# A minibinder against clostridial shikimate kinase

The binder covers a mixed surface on shikimate kinase from Clostridia: a hydrophobic patch built from helices, a glycine-rich loop, and a stretch rich in leucine and basic residues. The starting design is a minibinder of 66 residues that meets this surface mainly through helix 1, helix 2 and the loop between them.

Target sequence: MKNIILCGFMGCGKTTVGENLKKKSGMNLIDTDAYIEETEGMTISKIFEKYGESYFRDLEYKACKELSKKSGIIISTGGGALTFQRNVDVLKENGTIVLIDVPLEVLKERLKNDTTRPLLQRPDKDKAMKELYEKRMPLYKNASDVVINGDNSPLKVASDILNAVK

Starting binder sequence: METKKQRAQRIIADYLLNAVGFDDDKVARFLADFPTFDQLRKLTKKLAASPLKAGVSKEDIEEVVN

Structure prediction before any mutation:
Amino acid sequence: MKNIILCGFMGCGKTTVGENLKKKSGMNLIDTDAYIEETEGMTISKIFEKYGESYFRDLEYKACKELSKKSGIIISTGGGALTFQRNVDVLKENGTIVLIDVPLEVLKERLKNDTTRPLLQRPDKDKAMKELYEKRMPLYKNASDVVINGDNSPLKVASDILNAVK
Amino acid sequence: METKKQRAQRIIADYLLNAVGFDDDKVARFLADFPTFDQLRKLTKKLAASPLKAGVSKEDIEEVVN
């Protein structure tokens, strides 16, 4: 079975949708950032501090290549990973990239009480979020094989994904 | 009223979000590894040696590192 690769903007529900996909399908769920940290024996922040951005992006590409060799897994991609074409290309070799597409105004509502996100702790947060959304969503749409309406419950979204990838 | 620590966090967050392409929860986890101003100041110095992106001012960087 081909892999399912989850893509989406912050607040789209990738984690919750991924867990529901795991429960419904029995497929293992692997987060690319967690995979990198496990294989490197250090956190991404320490990788960045010690070796820099370019080194991290090469590790991310290596992770995408290694995970693409597996079959029948759910891959939750770290933020920004699918804005790099080499990652998209290698993941598509044995997988379907699914964009969980949520309108910006719905994302704003979902995240309105989130105190943990630096982007959302600023007086210009609406402008900053809009600019990032407008920059990233076209890249995610271009990368995706399937676009799923994410303005639904995580259970419904997971069911829609499984139906679309069959 | 933004403290020097908060300004350093904002500068690093803006760089990670806009230049590097991290999502906001990854930025939050990243910043958690640098809980002190001294750690953030040193990291900001390293980032200032790299190309800067829109949303980060030269004056803000100098106030943190100096």
């Amino acid at each position: 079975m081909k892999n399912i690769i989850l893509c989406g903007f912050m607040g789209c529900g990738k984690t919750t949708v991924g867990e529901n996909l795991k429960k419904k399908s029995g497929m293992n769920l692997i987060d690319t950032d967690a995979y990198i940290e496990e294989t490197e024996g250090m956190t991404i922040s320490k990788i960045f501090e010690k070796y820099g951005e370019s080194y991290f992006r090469d590790l991310e590409y290596k992770a995408c290549k290694e995970l693409s060799k597996k079959s029948g897994i759910i891959i939750s991609t770290g933020g920004g990973a699918l804005t790099f074409q080499r990652n998209v290309d290698v993941l598509k070799e044995n997988g379907t990239i699914v964009l969980i597409d949520v309108p910006l105004e719905v994302l704003k509502e979902r995240l309105k009480n989130d105190t943990t996100r630096p982007l959302l702790q600023r007086p210009d947060k609406d402008k900053a979020m809009k600019e990032l959304y407008e920059k990233r969503m076209p890249l995610y749409k271009n990368a995706s094989d399937v676009v799923i309406n994410g303005d639904n419950s995580p259970l419904k979204v997971a069911s829609d994904i499984l139906n679309a990838v069959k | 009223m933004e403290t020097k620590k908060q300004r350093a966090q904002r500068i690093i967050a803006d760089y990670l979000l806009n230049a590097v392409g991290f999502d906001d929860d990854k930025v939050a986890r990243f910043l958690a590894d640098f809980p002190t101003f001294d750690q953030l100041r040193k990291l900001t110095k390293k980032l200032a040696a790299s190309p800067l992106k829109a949303g980060v001012s030269k004056e803000d960087i100098e106030e943190v590192v100096n």

All structures and effects on binding described here are computed, and none has been measured in an experiment. Each step applies one or two swaps to the running best, which is at first the starting design.

## Helices 1 and 2 and their connecting loop

Step 1 makes the swap D25E in helix 2, and its computed effect is neutral. Aspartate only grazes target R117, and glutamate does the same despite its extra methylene. Binder A28 loses its contact with target P118 at no evident cost. The swap is not kept.

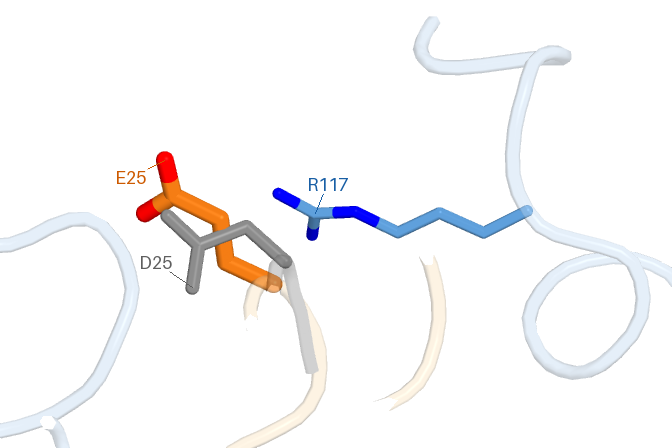
D25E beside target R117, with the old side chain in gray, the new one in orange and the target in blue. These views use one predicted model apiece and draw its polar contacts as dashes; the text follows the consensus of the predictions, so the two can differ.

Step 2 pairs V20E in helix 1 with V27A in helix 2, and the variant is expected to be a much weaker binder. In the running best, V20 rests against target F48 and E53 while its backbone hydrogen-bonds to target R57, and V27 lies on target P118. The variant cannot be placed reliably. An acid next to E53 and a smaller side chain over P118 are both plausible costs, but this step cannot separate them.

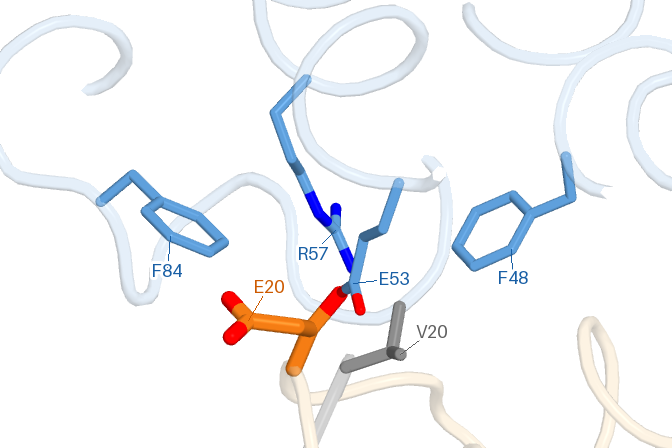
V20E with target F48, E53, R57 and F84.

In step 3, F22D in the connecting loop and A28N in helix 2 are together computed to be unfavorable. Binder F22 nestles among target I44, F48 and F56, with a backbone hydrogen bond to target R136, and A28 touches target P118. No dependable pose emerges for the variant. Both swaps put polar groups where nonpolar contacts were, which may explain the loss, and neither is kept.

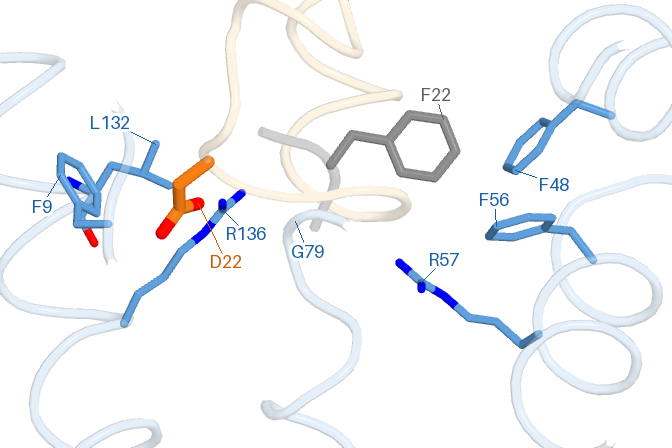
F22D laid onto the earlier pose, with target F48, F56, R57 and R136 among the residues drawn.

Step 4 tries V20Q alone and leaves predicted binding about the same. Glutamine preserves the packing against target F48 and E53 and the backbone bond to R57, and adds a side-chain hydrogen bond to that arginine. Nearby, binder L16 leaves target F48, F22 leaves target I44, and K26 moves from target G78 to I44. The gains and losses may cancel. The running best retains valine.

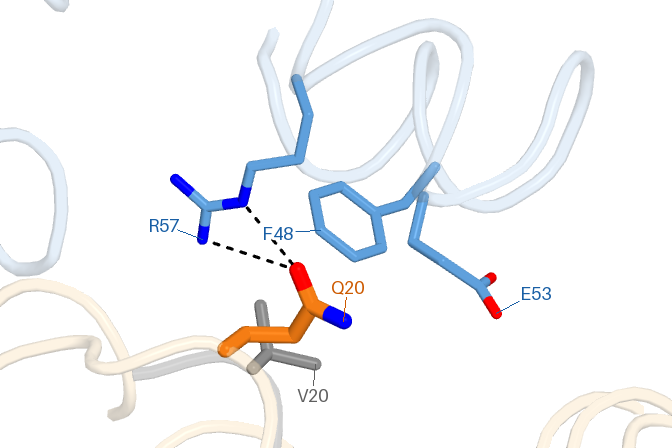
V20Q next to target F48, E53 and R57.

Step 5 combines V20H and F22V, a pair computed to be strongly unfavorable. The original residues both lean on target F48, and the variant has no trustworthy placement. Valine is hydrophobic but lacks the reach of phenylalanine, while histidine brings a larger, polar ring to position 20. Either could spoil the fit, and both are dropped.

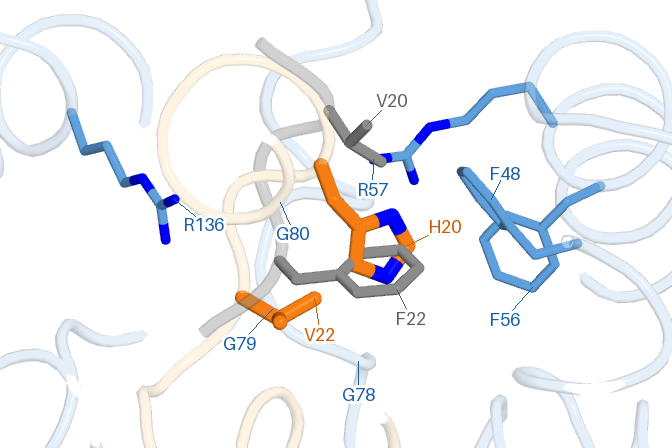
V20H and F22V laid onto the earlier pose, near target F48, F56, R57 and R136.

With R29K in helix 2, step 6 brings no appreciable change in expected binding. The arginine has no stable partner on the target, and lysine only brushes target E37. This exchange of positive side chains at the rim is not carried forward.

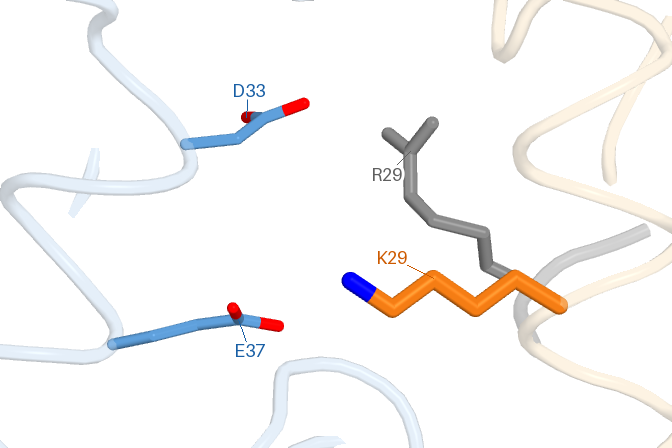
R29K near target D33 and E37.

Step 7 makes K26A and D33Q in binder helix 2, and a weaker binder is expected. Binder K26 lies against target D33 and G78 and forms a salt bridge with that aspartate, whereas alanine makes no lasting contact. The binder's own D33 hydrogen-bonds to target T43 and S45, whose hydroxyls suit a carboxylate. Glutamine still touches S45 but loses those bonds. Both sites give up contacts, so neither swap can take the blame alone, and the pair is discarded.

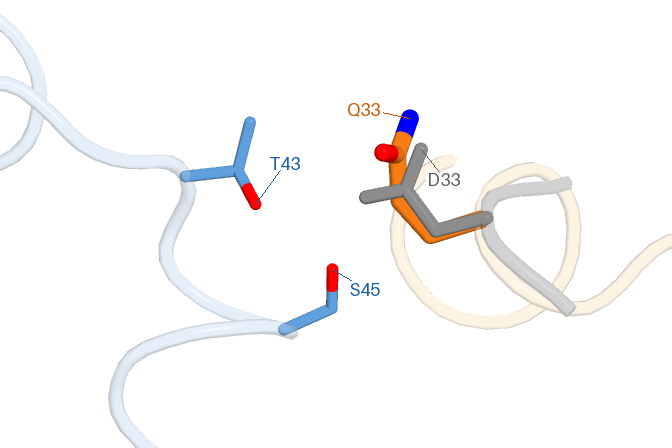
Binder D33Q beside target T43 and S45.

Step 8 places N18I in helix 1 and is computed to be roughly neutral. Asparagine hydrogen-bonds through its backbone to target K135, while isoleucine merely skims that lysine. The branched side chain finds no new hydrophobic packing, and the starting design remains the running best.

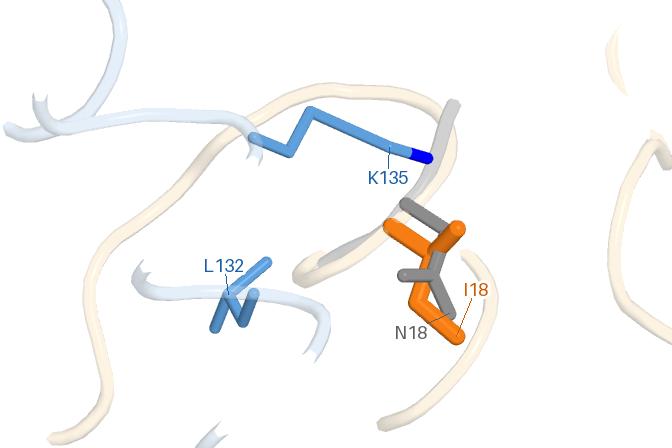
N18I with target L132 and K135.

Step 9 joins N18W in helix 1 with G21N in the loop, and the pair is computed to be favorable. Tryptophan keeps the backbone bond to target K135 and spreads over target R122, A128 and L132, packing that isoleucine does not achieve. N21 preserves the glycine's backbone bonds to target G80 and R136 and adds hydrogen bonds to target T83 and K135. Binder K26 slips off target G78. The broad ring, the new polar bonds or both may supply the gain, and both swaps enter the running best.

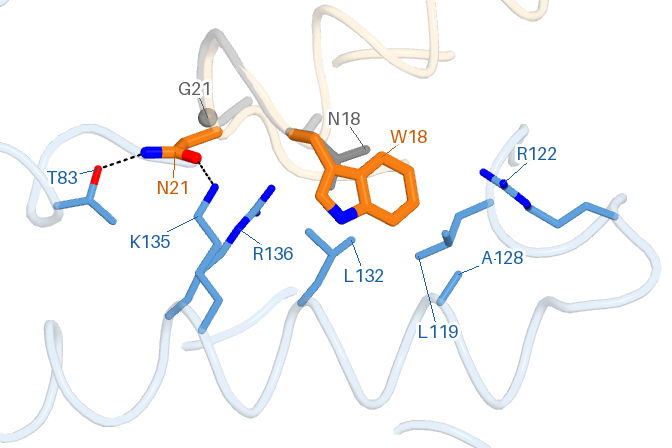
G21N and N18W with target T83, R122, A128, L132, K135 and R136.

## Around the target's glycine-rich loop and P118

Step 10 introduces K26Y in helix 2, which is expected to give a weaker binder. Tyrosine keeps the lysine's contact with target I44 and trades the salt bridge with target D33 for a hydrogen bond to the backbone of target S45. Elsewhere, binder D23 comes off target M10, and D24 and V27 come off target P118. The bulky ring may disturb how the start of helix 2 sits. Lysine stays in the running best.

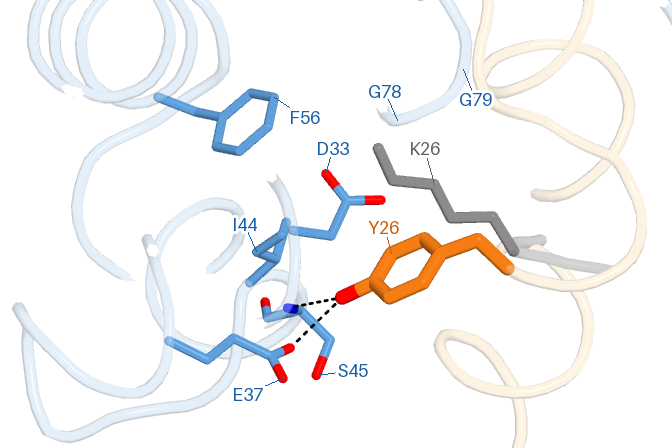
K26Y among target D33, I44, S45, G78 and G79.

In step 11, the loop swaps N21W and F22Q are computed to be highly unfavorable. Tryptophan abandons the asparagine's bonds to target G80, T83, K135 and R136, meeting target D33 and I44 instead. Glutamine leaves the hydrophobic patch for target F9, M10 and Y140. Binder W18 and D23 also lose contacts, although K26 gains a salt bridge with target D31. The loop's new partners appear to be poor substitutes for the old ones, and neither swap is kept.

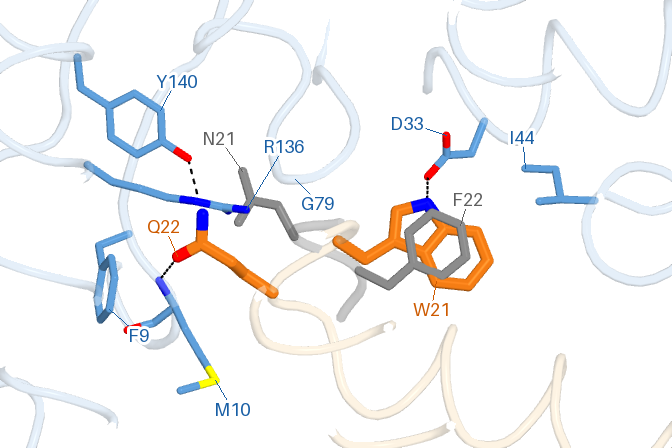
N21W and F22Q with target F9, M10, D33, I44 and Y140, the old binder laid onto the new pose.

Step 12 reverses a charge with K26E, and the result is expected to be a stronger binder. The salt bridge with target D33 gives way to a close approach of like charges, ordinarily a penalty. However, glutamate settles against target G78 and hydrogen-bonds to the backbone of G79. Glycine-rich loops often hold anions through their backbone amides, which may outweigh the repulsion here. The gain comes despite lost contacts between binder N21 and target T83, D23 and target G79, and D24 and target P118. E26 is carried forward, and the lost salt bridge alone now seems an unlikely explanation for steps 7 and 10.

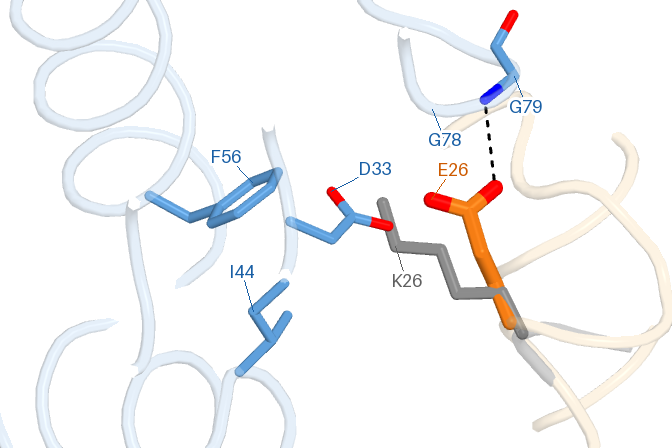
K26E with target D33, I44, F56, G78 and G79.

Step 13 couples V20Q with F22N, and a far weaker binder is expected. The original residues grip the patch around target F48, but the variant finds no reliable pose. Since V20Q alone is neutral in step 4, albeit on an earlier design, suspicion falls mainly on replacing the aromatic ring with a small amide. The running best is unchanged.

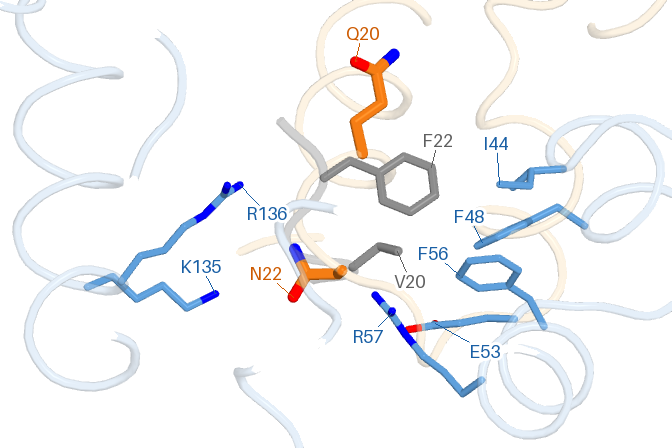
V20Q and F22N laid onto the earlier pose, near target I44, F48, E53, F56 and R57.

For step 14, N21K in the loop and D24A in helix 2 are computed to be unfavorable. Lysine holds the backbone bond to target G80 and touches T83, but loses the bonds to target K135 and R136. Alanine stays against target M10 and R117 while giving up the aspartate's packing and hydrogen bond with L119. Contacts of binder L17, W18 and D23 also shift. Both swaps make the binder more positive near basic target residues, a possible shared cost, and both are set aside.

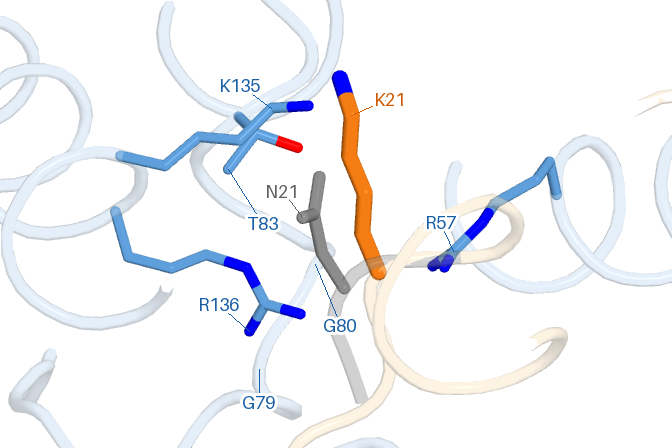
N21K with target R57, G80, T83, K135 and R136.

Step 15 trims helix 2 with A28G, and predicted binding is essentially unchanged. Removing the methyl group ends its contact with target P118, and binder D23 loses touch with target M10. Neither contact seems decisive, and alanine stays.

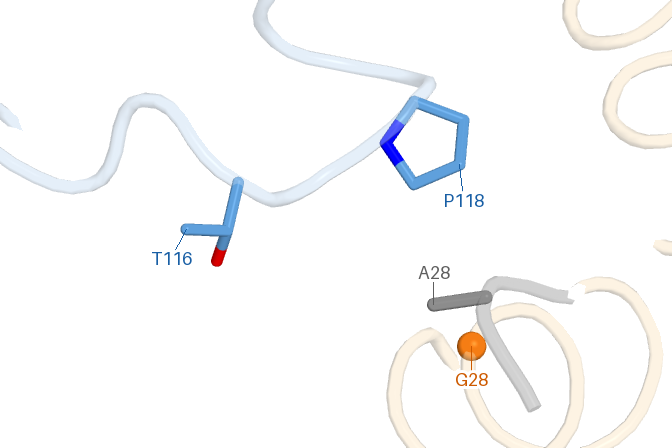
A28G near target T116 and P118.

## Outside the contact surface

Step 16 makes T36S in the loop after helix 2 and P51A in helix 3, which together are computed to be favorable. Neither position has a persistent target contact before or after, so the interface does not explain the result. Alanine generally suits a helix better than proline and might steady the fold, but its effect is not isolated. Both swaps join the running best.

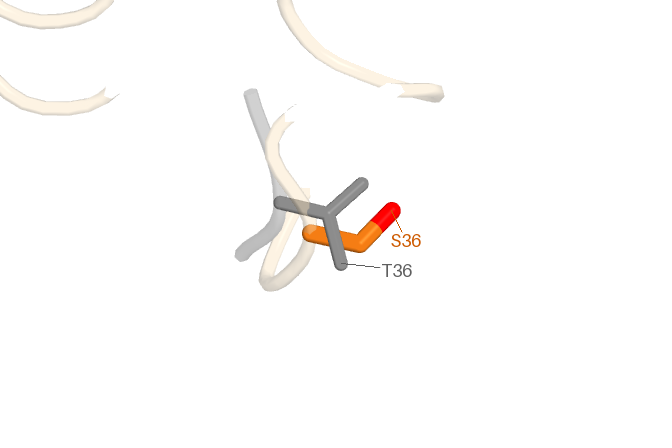
T36S, with no target residue close enough to be drawn.

## The patch around target F48

Step 17 pairs V20E in helix 1 with F30Y in helix 2, and the variant is expected to be a much weaker binder. Glutamate retains the valine's contacts but brings its charge close to target E53. Tyrosine lies on target S45 and F48, as phenylalanine does. Binder Y15 loses its hydrogen bond to target E53, N21 its bond to target K135, and W18 its contact with target A128. Binder A13 gains target P118, while R10 approaches the like-charged target R122. Repulsion at E53 would fit both this step and step 2, as well as the tolerance for uncharged glutamine, though V20E is never tested alone. Neither swap is kept.

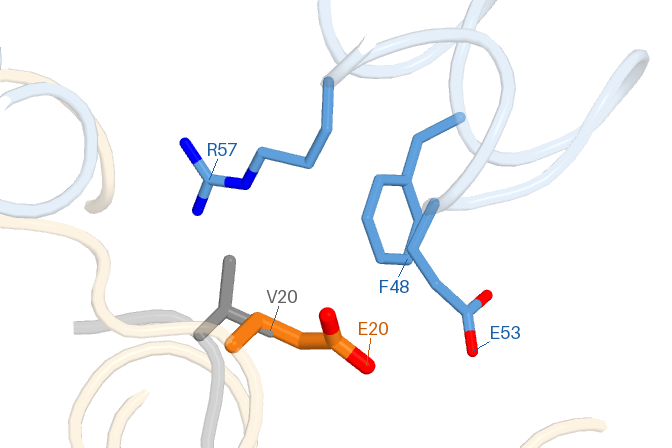
V20E beside target F48, E53 and R57.

In step 18, the loop swap F22I is computed to be strongly unfavorable. Phenylalanine spans target I44, F48 and F56, whereas the isoleucine variant cannot be positioned with confidence. Hydrophobicity alone appears insufficient, perhaps because a branched side chain cannot fill the space of a flat ring. F22 stays.

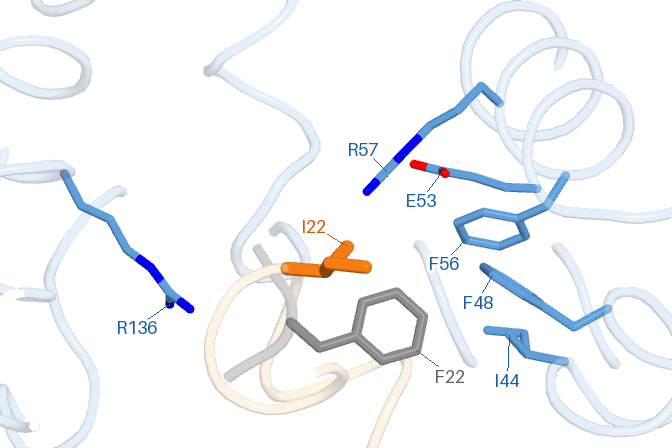
F22I laid onto the earlier pose, with target I44, F48, F56 and R136.

Step 19 adds a hydroxyl with F22Y, and a far weaker binder is expected. The pose shifts, and tyrosine holds none of the phenylalanine's contacts. Binder L17, W18 and V20 lose their packing against target L132, A128 and E53, respectively. The site probably has no room or bonding partner for the hydroxyl, and the swap is rejected.

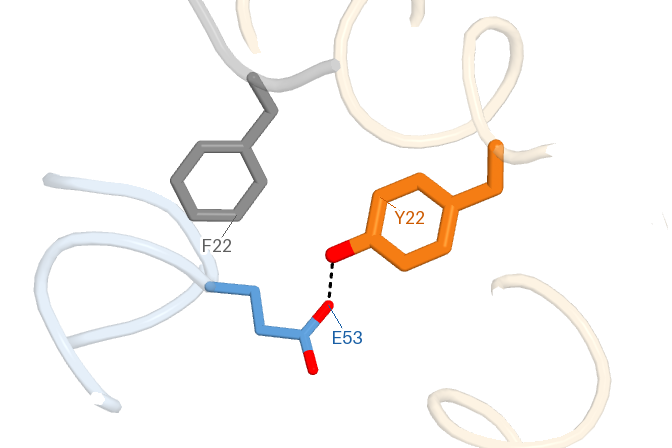
F22Y with target E53, the old binder laid onto the new pose.

## The whole interface

The best design overall comes from step 16 and carries N18W, G21N, K26E, T36S and P51A. It is expected to be a much stronger binder than the starting design, and its interface is modeled with confidence.

Final binder sequence: METKKQRAQRIIADYLLWAVNFDDDEVARFLADFPSFDQLRKLTKKLAASALKAGVSKEDIEEVVN

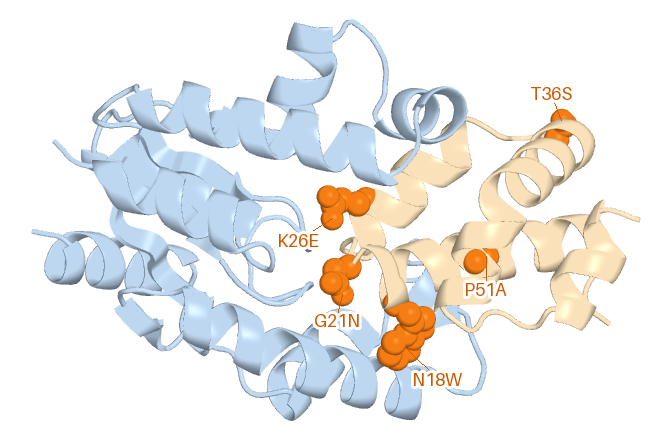
The final complex, with the target in pale blue, the binder in pale orange and the side chains that differ from the start as orange spheres.

The predictions favor, above all, phenylalanine at binder position 22, set among target I44, F48 and F56. Beside it, position 20 accepts valine or uncharged glutamine. Tryptophan at 18 and asparagine at 21 are favored as a pair, the ring covering target A128 and L132 and the amide bonding to target K135. At 26, glutamate reaching the backbone of the glycine-rich loop is preferred to lysine or tyrosine. Away from the target, serine at 36 and alanine at 51 help together.

Binder D24 and D33 supply hydrogen bonds that seem worth preserving, though each is changed only alongside another swap. Binder D14, D23 and R29 form salt bridges in the final model, and F30 covers target S45 and F48. Conservative swaps at 25, 28 and 29 make little computed difference. The predictions argue against replacing F22, even with isoleucine or tyrosine, and against a bulky ring at 26. With less certainty, because the evidence comes from paired swaps, they also disfavor an acid at 20 and tryptophan or lysine at 21.